# Changing a nanobody against a Flavihumibacter LytTR protein

The target is a LytTR family DNA-binding domain-containing protein from Flavihumibacter.

Target sequence: MKTNYVLFKEKSTQHRISLEAILYVRSNGRHTRMYVGQSMYNISHSIQALLEQPEFANLVQIHRSFAVNICQVTAINRHELFIENLRLPIGRNFSQNVLEAFNNTT

Starting nanobody, numbered sequentially along the chain: QVQLVESGGGLVQAGGSLRLSCAASGFTDDDYDDYWYRQAPGKEREWVAAIESGGGSTEYADSVKGRFTISRDNAKNTVYLQMNSLKPEDTAVYYCYVIFDQPYWGQGTQVTVSA

Computed backbone of the complex, before any changes:
Amino acid sequence: MKTNYVLFKEKSTQHRISLEAILYVRSNGRHTRMYVGQSMYNISHSIQALLEQPEFANLVQIHRSFAVNICQVTAINRHELFIENLRLPIGRNFSQNVLEAFNNTT
Amino acid sequence: QVQLVESGGGLVQAGGSLRLSCAASGFTDDDYDDYWYRQAPGKEREWVAAIESGGGSTEYADSVKGRFTISRDNAKNTVYLQMNSLKPEDTAVYYCYVIFDQPYWGQGTQVTVSA
């Protein structure tokens, strides 16, 4: 079991989430969903509010509606990024920041 | 069981039109974005178009802007790709793609554009 966890309360339930297992976050304006391994959590925070939390420093916004765990990204080009077989769009306004984050991950 | 089923592909002359459909079933809700990709022989699969779950925001690859239109009918759980002014370089297998709890791909539908 990995030692990098965040405790996150959603509704009345406390969740223990492995930071390394977070894949991506999607918002549709009504709710934000966090995808962690094979699980999905509905989050009351906006993407922006979530990204302001220091425990989520590995999340990078890549699109107006998406943020990714940059440590999970296996490949990138100017228009999309990959978490293995999963493809996520990169918004035009996010391209440079996403490329810099990908290149600076150790 | 989640399924994405494409249809509407075929052979068409350059300058012609086709409308592709992707019928979705088995999702627990309709809160997902829909994508069209295509793959020409010997090339990598490339993104073509996207539409957000609300149906209002669309995006297109530069190579198809002004010619292709993506739309969504939530009552039928179906996304469409209207392809106009087709060119031989549009020849490919077209796939619908959804990101939900995991990535889902349709089986693909062949589009062939002859000179």

All structures here, and all verdicts on whether a change helps or harms binding, are computed rather than measured.

## Variant 1: E52D and Y97H

With E52D and Y97H, the binder is predicted to hold the target far less firmly. In the parent, here the starting design, E52 in CDR2 forms a salt bridge with target R64, while Y97 in CDR3 lies against target R87 and hydrogen-bonds to its backbone. Both replacements are shorter and may fall out of reach, but the variant cannot be placed reliably on the target, so its contacts are unknown.

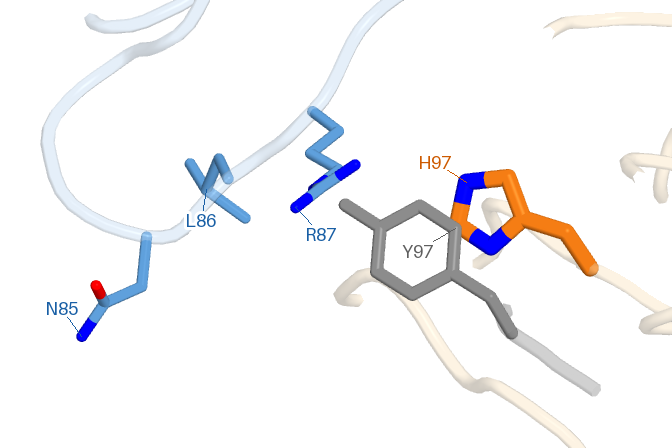
Y97H near target N85, L86 and R87, with the old side chain gray, the new one orange and target residues blue. Only one of the repeated predictions is pictured each time, with dashes for its possible hydrogen bonds; the text follows the consensus of the predictions, so the two can differ.

## Variant 2: D33E and E59I

If the binder takes on D33E and E59I, its engagement with the target is expected to be severely impaired. The parent's D33 in CDR1 pairs with target R26, and its E59 in CDR2 with target R64. Glutamate keeps the charge at a different reach, whereas isoleucine removes it. No dependable complex emerges to show which matters more.

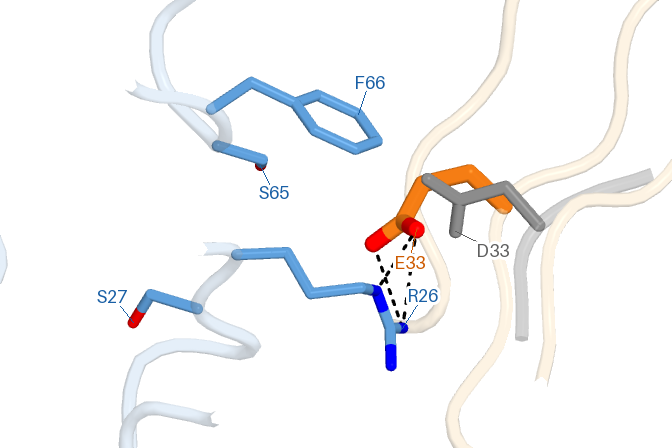
D33E beside target R26, S27, S65 and F66.

## Variant 3: G55D and F100N

Here's what G55D and F100N do to this binder: they raise its predicted affinity. In CDR3, N100 keeps the backbone hydrogen bond that F100 makes to target Y24 and adds a hydrogen bond to target Y35, which a phenyl ring cannot offer. In CDR2, G55 has no steady contact, and D55 only grazes target R64. Binder P103 gains contact with target N85, while binder E59 loses its salt bridge. Either change could supply the benefit, and both pass into the new parent.

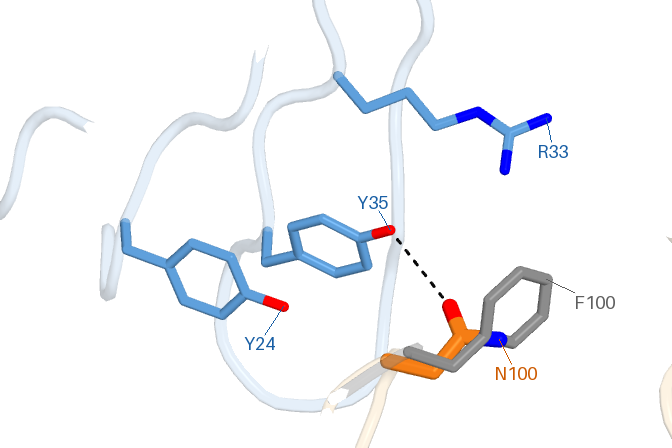
F100N among target Y24, R33 and Y35.

## Variant 4: S53T and Y97N

If S53T and Y97N are made, predicted binding is much poorer. The parent's S53 in CDR2 hydrogen-bonds to target R26; threonine retains the hydroxyl but adds a methyl group. Asparagine at 97 removes the ring that rests on target R87. The binding mode becomes uncertain, as it does with Y97H. This suggests that the tyrosine matters, although neither variant changes it alone.

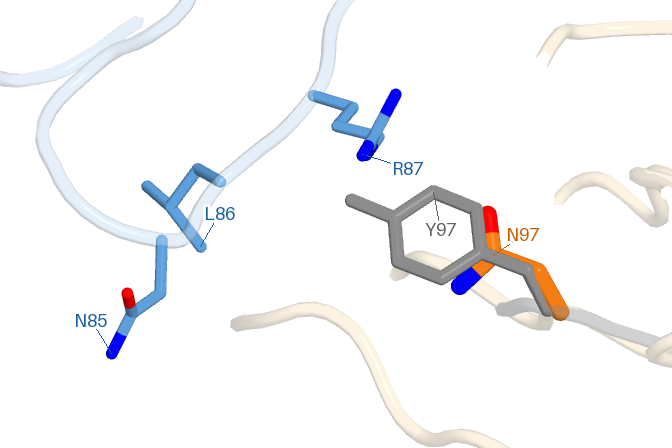
Y97N near target N85, L86 and R87, with the variant overlaid on the parent's pose.

## Variant 5: D29S and D55P

With D29S and D55P, the modelled binder holds the target much more weakly. Serine cannot reproduce the salt bridge from D29 in CDR1 to target R33. Proline replaces the lightly engaged aspartate near target R64 and restricts the CDR2 backbone. Lost charge or a distorted loop could be responsible, but there is no trustworthy structure to decide between them.

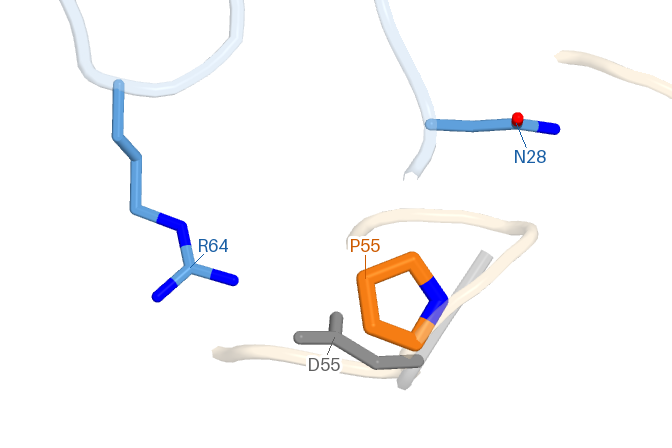
D55P near target N28 and R64.

## Variant 6: E52Y

If the binder takes on E52Y, its engagement with the target is predicted to be greatly enhanced. E52 gives up a salt bridge with target R64 and a hydrogen bond to target S65, and Y52 instead lies against target H63 and hydrogen-bonds to it. In the binder's framework, Y37 now presses on target E80 and W47 on target H79. Binder N100 trades its hydrogen bond to target Y35 for packing.

An exposed salt bridge competes with water, whereas tyrosine can both cover surface and make a polar bond, which plausibly explains the gain. This variant becomes the parent.

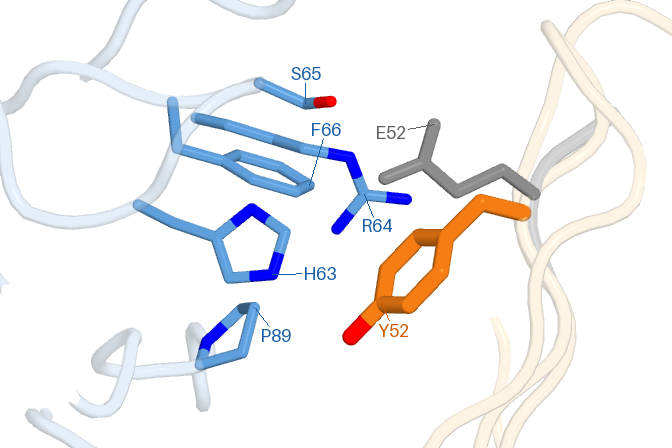
E52Y amid target H63, R64, S65, F66 and P89.

## Variant 7: D34P

Here's what D34P does to this binder: it lowers the computed affinity. Neither residue at this CDR1 position touches the target steadily, yet binder N100 loses its contact with target Y35. An indirect effect through the backbone is possible, but the local contacts offer no explanation.

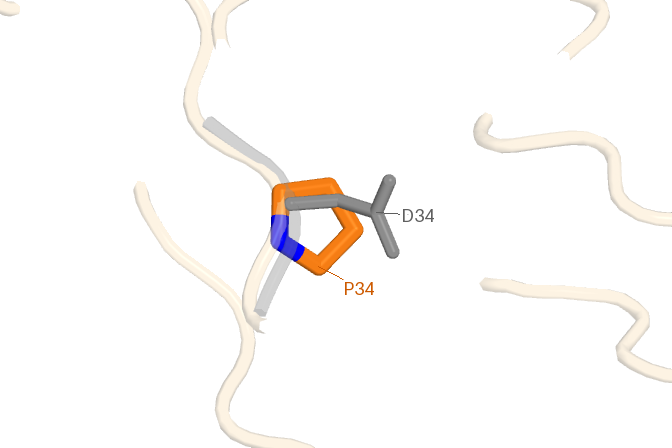
D34P, with no target residue close enough to draw.

## Variant 8: P103I

If P103I is made, binding is expected to be far poorer. The parent's P103 in CDR3 sits against target N85 and L86. Isoleucine might seem a natural partner for leucine, yet the variant finds no convincing position on the target. Its branched shape may fit this part of the loop badly.

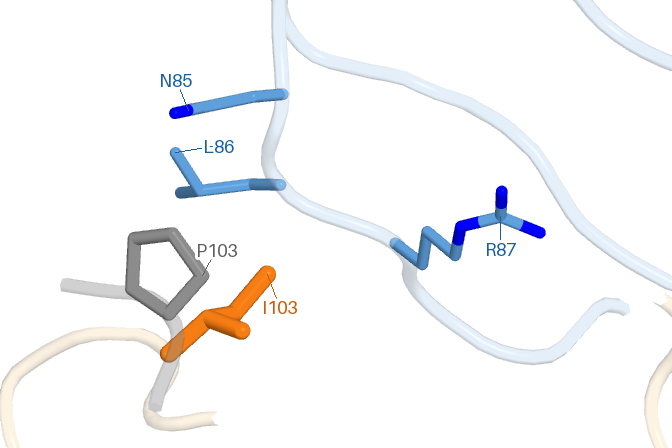
P103I near target N85, L86 and R87, with the variant superimposed on the parent's pose.

## Variant 9: I99V, D101G and P103Q

With I99V, D101G and P103Q, all in CDR3, the binder is predicted to hold the target more firmly. The smaller V99 keeps the contacts of I99 with target L86 and L88 but lets go of Y24. Where D101 merely brushes target Y35, G101 takes over the backbone hydrogen bond to target Y24 from binder N100. Q103 preserves the contacts with target N85 and L86, so proline is not essential there. Framework D62 also gains a salt bridge with target R92.

Glycine's flexibility may help the loop settle, though no change can be credited separately. All three are carried into the new parent.

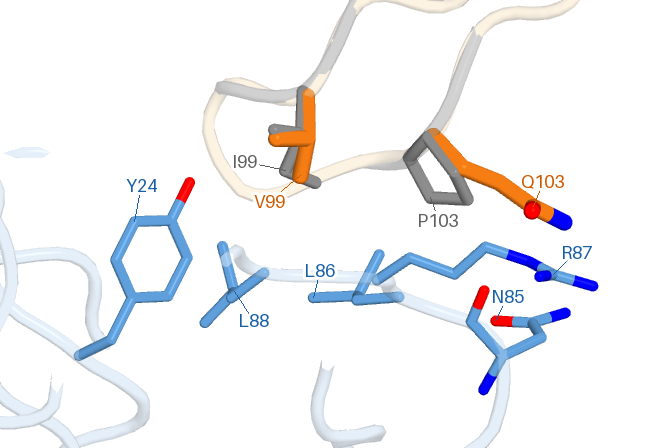
I99V and P103Q alongside target Y24, N85, L86, R87 and L88.

## Variant 10: N100Q

If the binder takes on N100Q, its predicted engagement is roughly preserved. N100 rests against target Y35, while the longer Q100 only skims target Y24, R33 and Y35, and binder V99 slips away from target L86. The position appears to tolerate either amide. With nothing gained, the parent keeps N100.

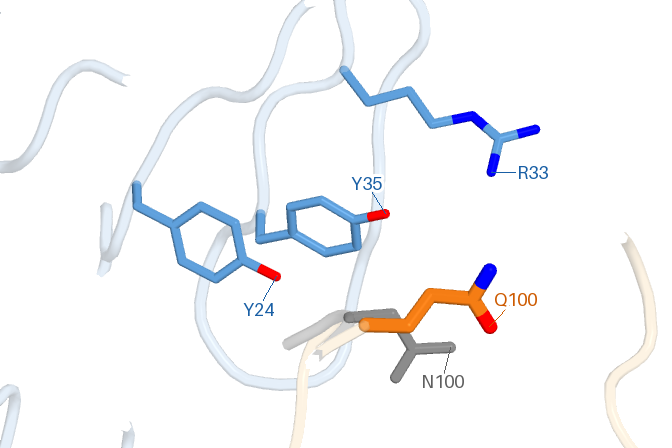
N100Q near target Y24, R33 and Y35.

## Variant 11: Y52D and D55Y

Here's what Y52D and D55Y do to this binder: they sharply lower its modelled affinity. Y52 bonds to target H63 and covers both H63 and P89, whereas D52 has only faint contact with target R26 and S65. Y55 leaves the aspartate's place near target R64 to lie on N28 and G29, bonding to the G29 backbone. Binder E59 loses the salt bridge to target R64 that it has regained in the parent. A ring at 55 apparently cannot stand in for one at 52.

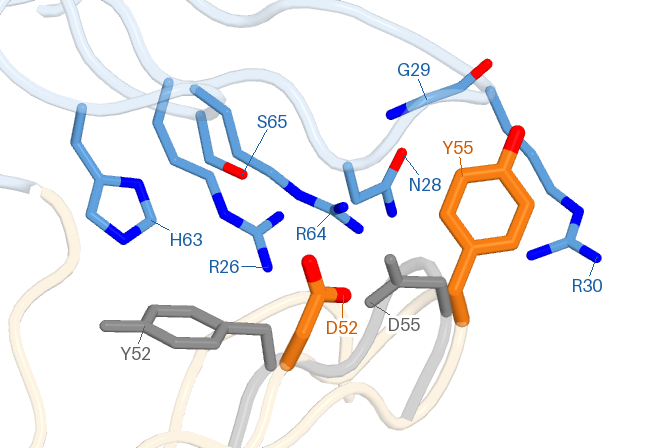
Y52D and D55Y with target R26, N28, G29, R30, H63, R64 and S65.

## Variant 12: D29N, Y52N and S53G

If D29N, Y52N and S53G are made, computed binding is much poorer. N29 loses the salt bridge with target R33, and G53 the hydrogen bond to target R26. N52 abandons target H63 and P89 for N28 and the S27 backbone. Binder D31, D55 and E59 pick up contacts, but framework Y37 and W47 lose the packing that arrives with E52Y, supporting the idea that the tyrosine helps seat the framework.

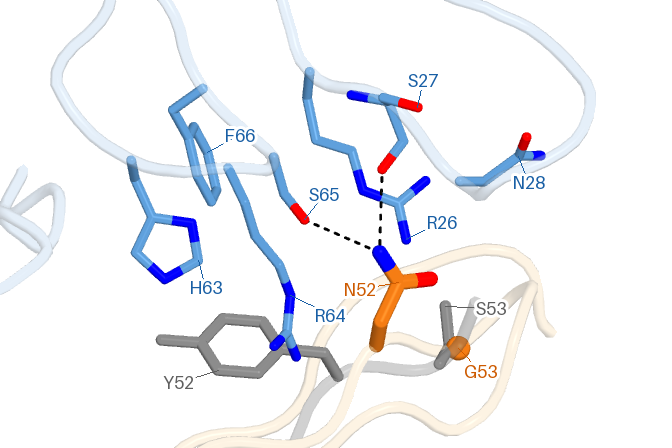
Y52N and S53G with target R26, S27, N28, H63, R64, S65 and F66.

## Variant 13: D34P

With D34P, now on the parent with the altered CDR3, the binder is predicted to hold the target about as firmly. Again neither residue makes steady contact, and this time nothing is lost elsewhere. The earlier penalty may depend on the CDR3 sequence or reflect uncertainty in the predictions. The parent keeps D34.

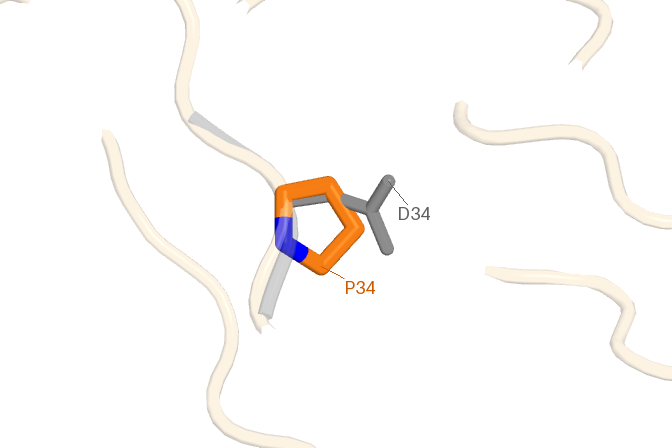
D34P, with no target residue within drawing range.

## Variant 14: D31Y, Y32I and D33Q

If the binder takes on D31Y, Y32I and D33Q in CDR1, its engagement is expected to be impaired. D31 forms salt bridges with target R26 and R33, and D33 with R26. Y31 instead spreads over target R26, S27, N28, H31, T32 and R33. I32 makes a backbone hydrogen bond to target R26, which Y32 scarcely reaches, and Q33 bonds to R26 and touches target F66.

Despite further new packing, binder Y52 loses its bond to target H63, and binder Y37 and W47 lose their packing with target E80 and H79. Broader contact seems a poor exchange for these interactions and the paired charges.

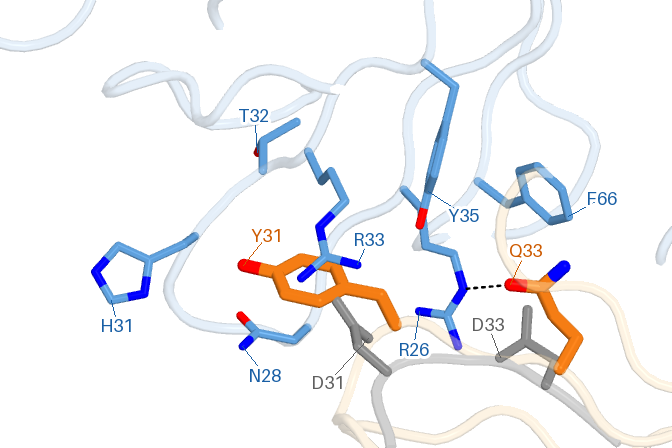
D31Y and D33Q with target R26, N28, H31, T32, R33, Y35 and F66, with the parent overlaid on the new pose.

## Variant 15: G54Y and G101P

Here's what G54Y and G101P do to this binder: they greatly reduce its predicted affinity. In CDR2, G54 just grazes target N28, while Y54 lies against target N28, G29 and R64. P101 retains a backbone bond to target Y24 and adds contact with target Y35, but binder V99 loses target L88. The contacts hardly explain so large a drop; either loop may need a backbone shape that glycine adopts more easily.

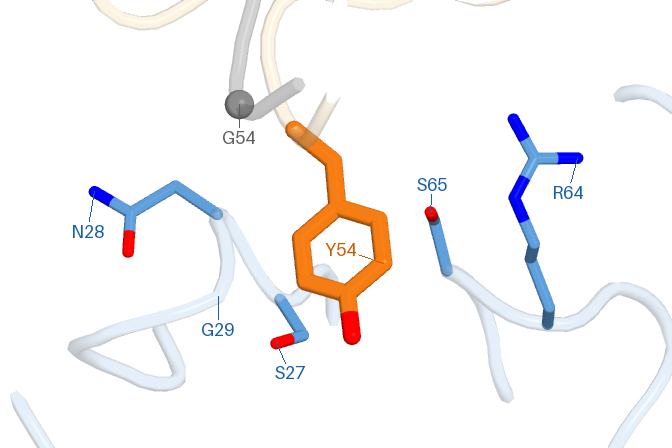
G54Y near target S27, N28, G29, R64 and S65.

## Variant 16: Y52K and S53D

If Y52K and S53D are made, binding is predicted to be far poorer. K52 gives up target H63 and P89 for N28 and S65, and brings a positive charge close to target R64. D53 exchanges the serine's hydrogen bond to target R26 for a salt bridge with target R30, while binder D62 loses its bridge to target R92. The missing ring and charge repulsion probably outweigh the new pairing.

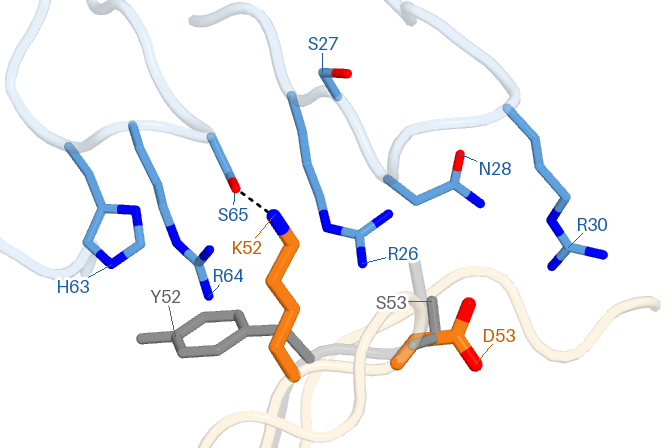
Y52K and S53D with target R26, S27, N28, R30, H63, R64 and S65.

## What this target wants from a binder

The best design is variant 9, which carries E52Y, G55D, I99V, F100N, D101G and P103Q. It has a confidently modelled interface and is predicted to bind far better than the start.

Final sequence: QVQLVESGGGLVQAGGSLRLSCAASGFTDDDYDDYWYRQAPGKEREWVAAIYSGDGSTEYADSVKGRFTISRDNAKNTVYLQMNSLKPEDTAVYYCYVVNGQQYWGQGTQVTVSA

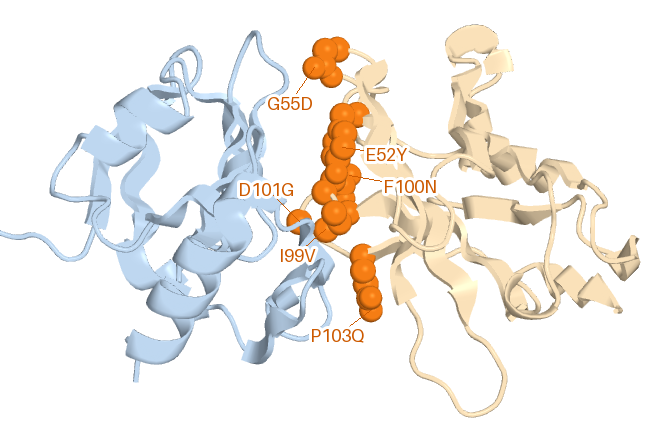
The final complex, with the target pale blue, the binder pale orange and side chains that differ from the start as orange spheres.

The predictions favor acidic side chains facing the target's arginines: binder D29, D31 and D33 against R26 and R33, E59 against R64, and D62 against R92. Binder S53 and S57 add small hydroxyl-bearing partners for target R26 and R64. Charge does not win everywhere, however. The clearest single gain is tyrosine at binder position 52, against target H63 and P89, and every variant that removes it fares much worse.

Along the target's 79–89 stretch, the favored design uses aromatic side chains: binder Y37, Y97 and W105 around R87, W47 on H79, and Y35 on P89. In CDR3 it places a compact hydrophobic residue at 99 against target L86 and L88, an amide at 100 beside target Y35, glycine at 101 bonding to target Y24, and glutamine at 103 against target N85 and L86.

The predictions argue directly against isoleucine at binder position 103. From combined changes, they also caution against neutralizing the CDR1 aspartates, shrinking Y97, placing a positive charge near target R64, and adding bulk or proline at 54, 55 or 101, even where that creates new contacts.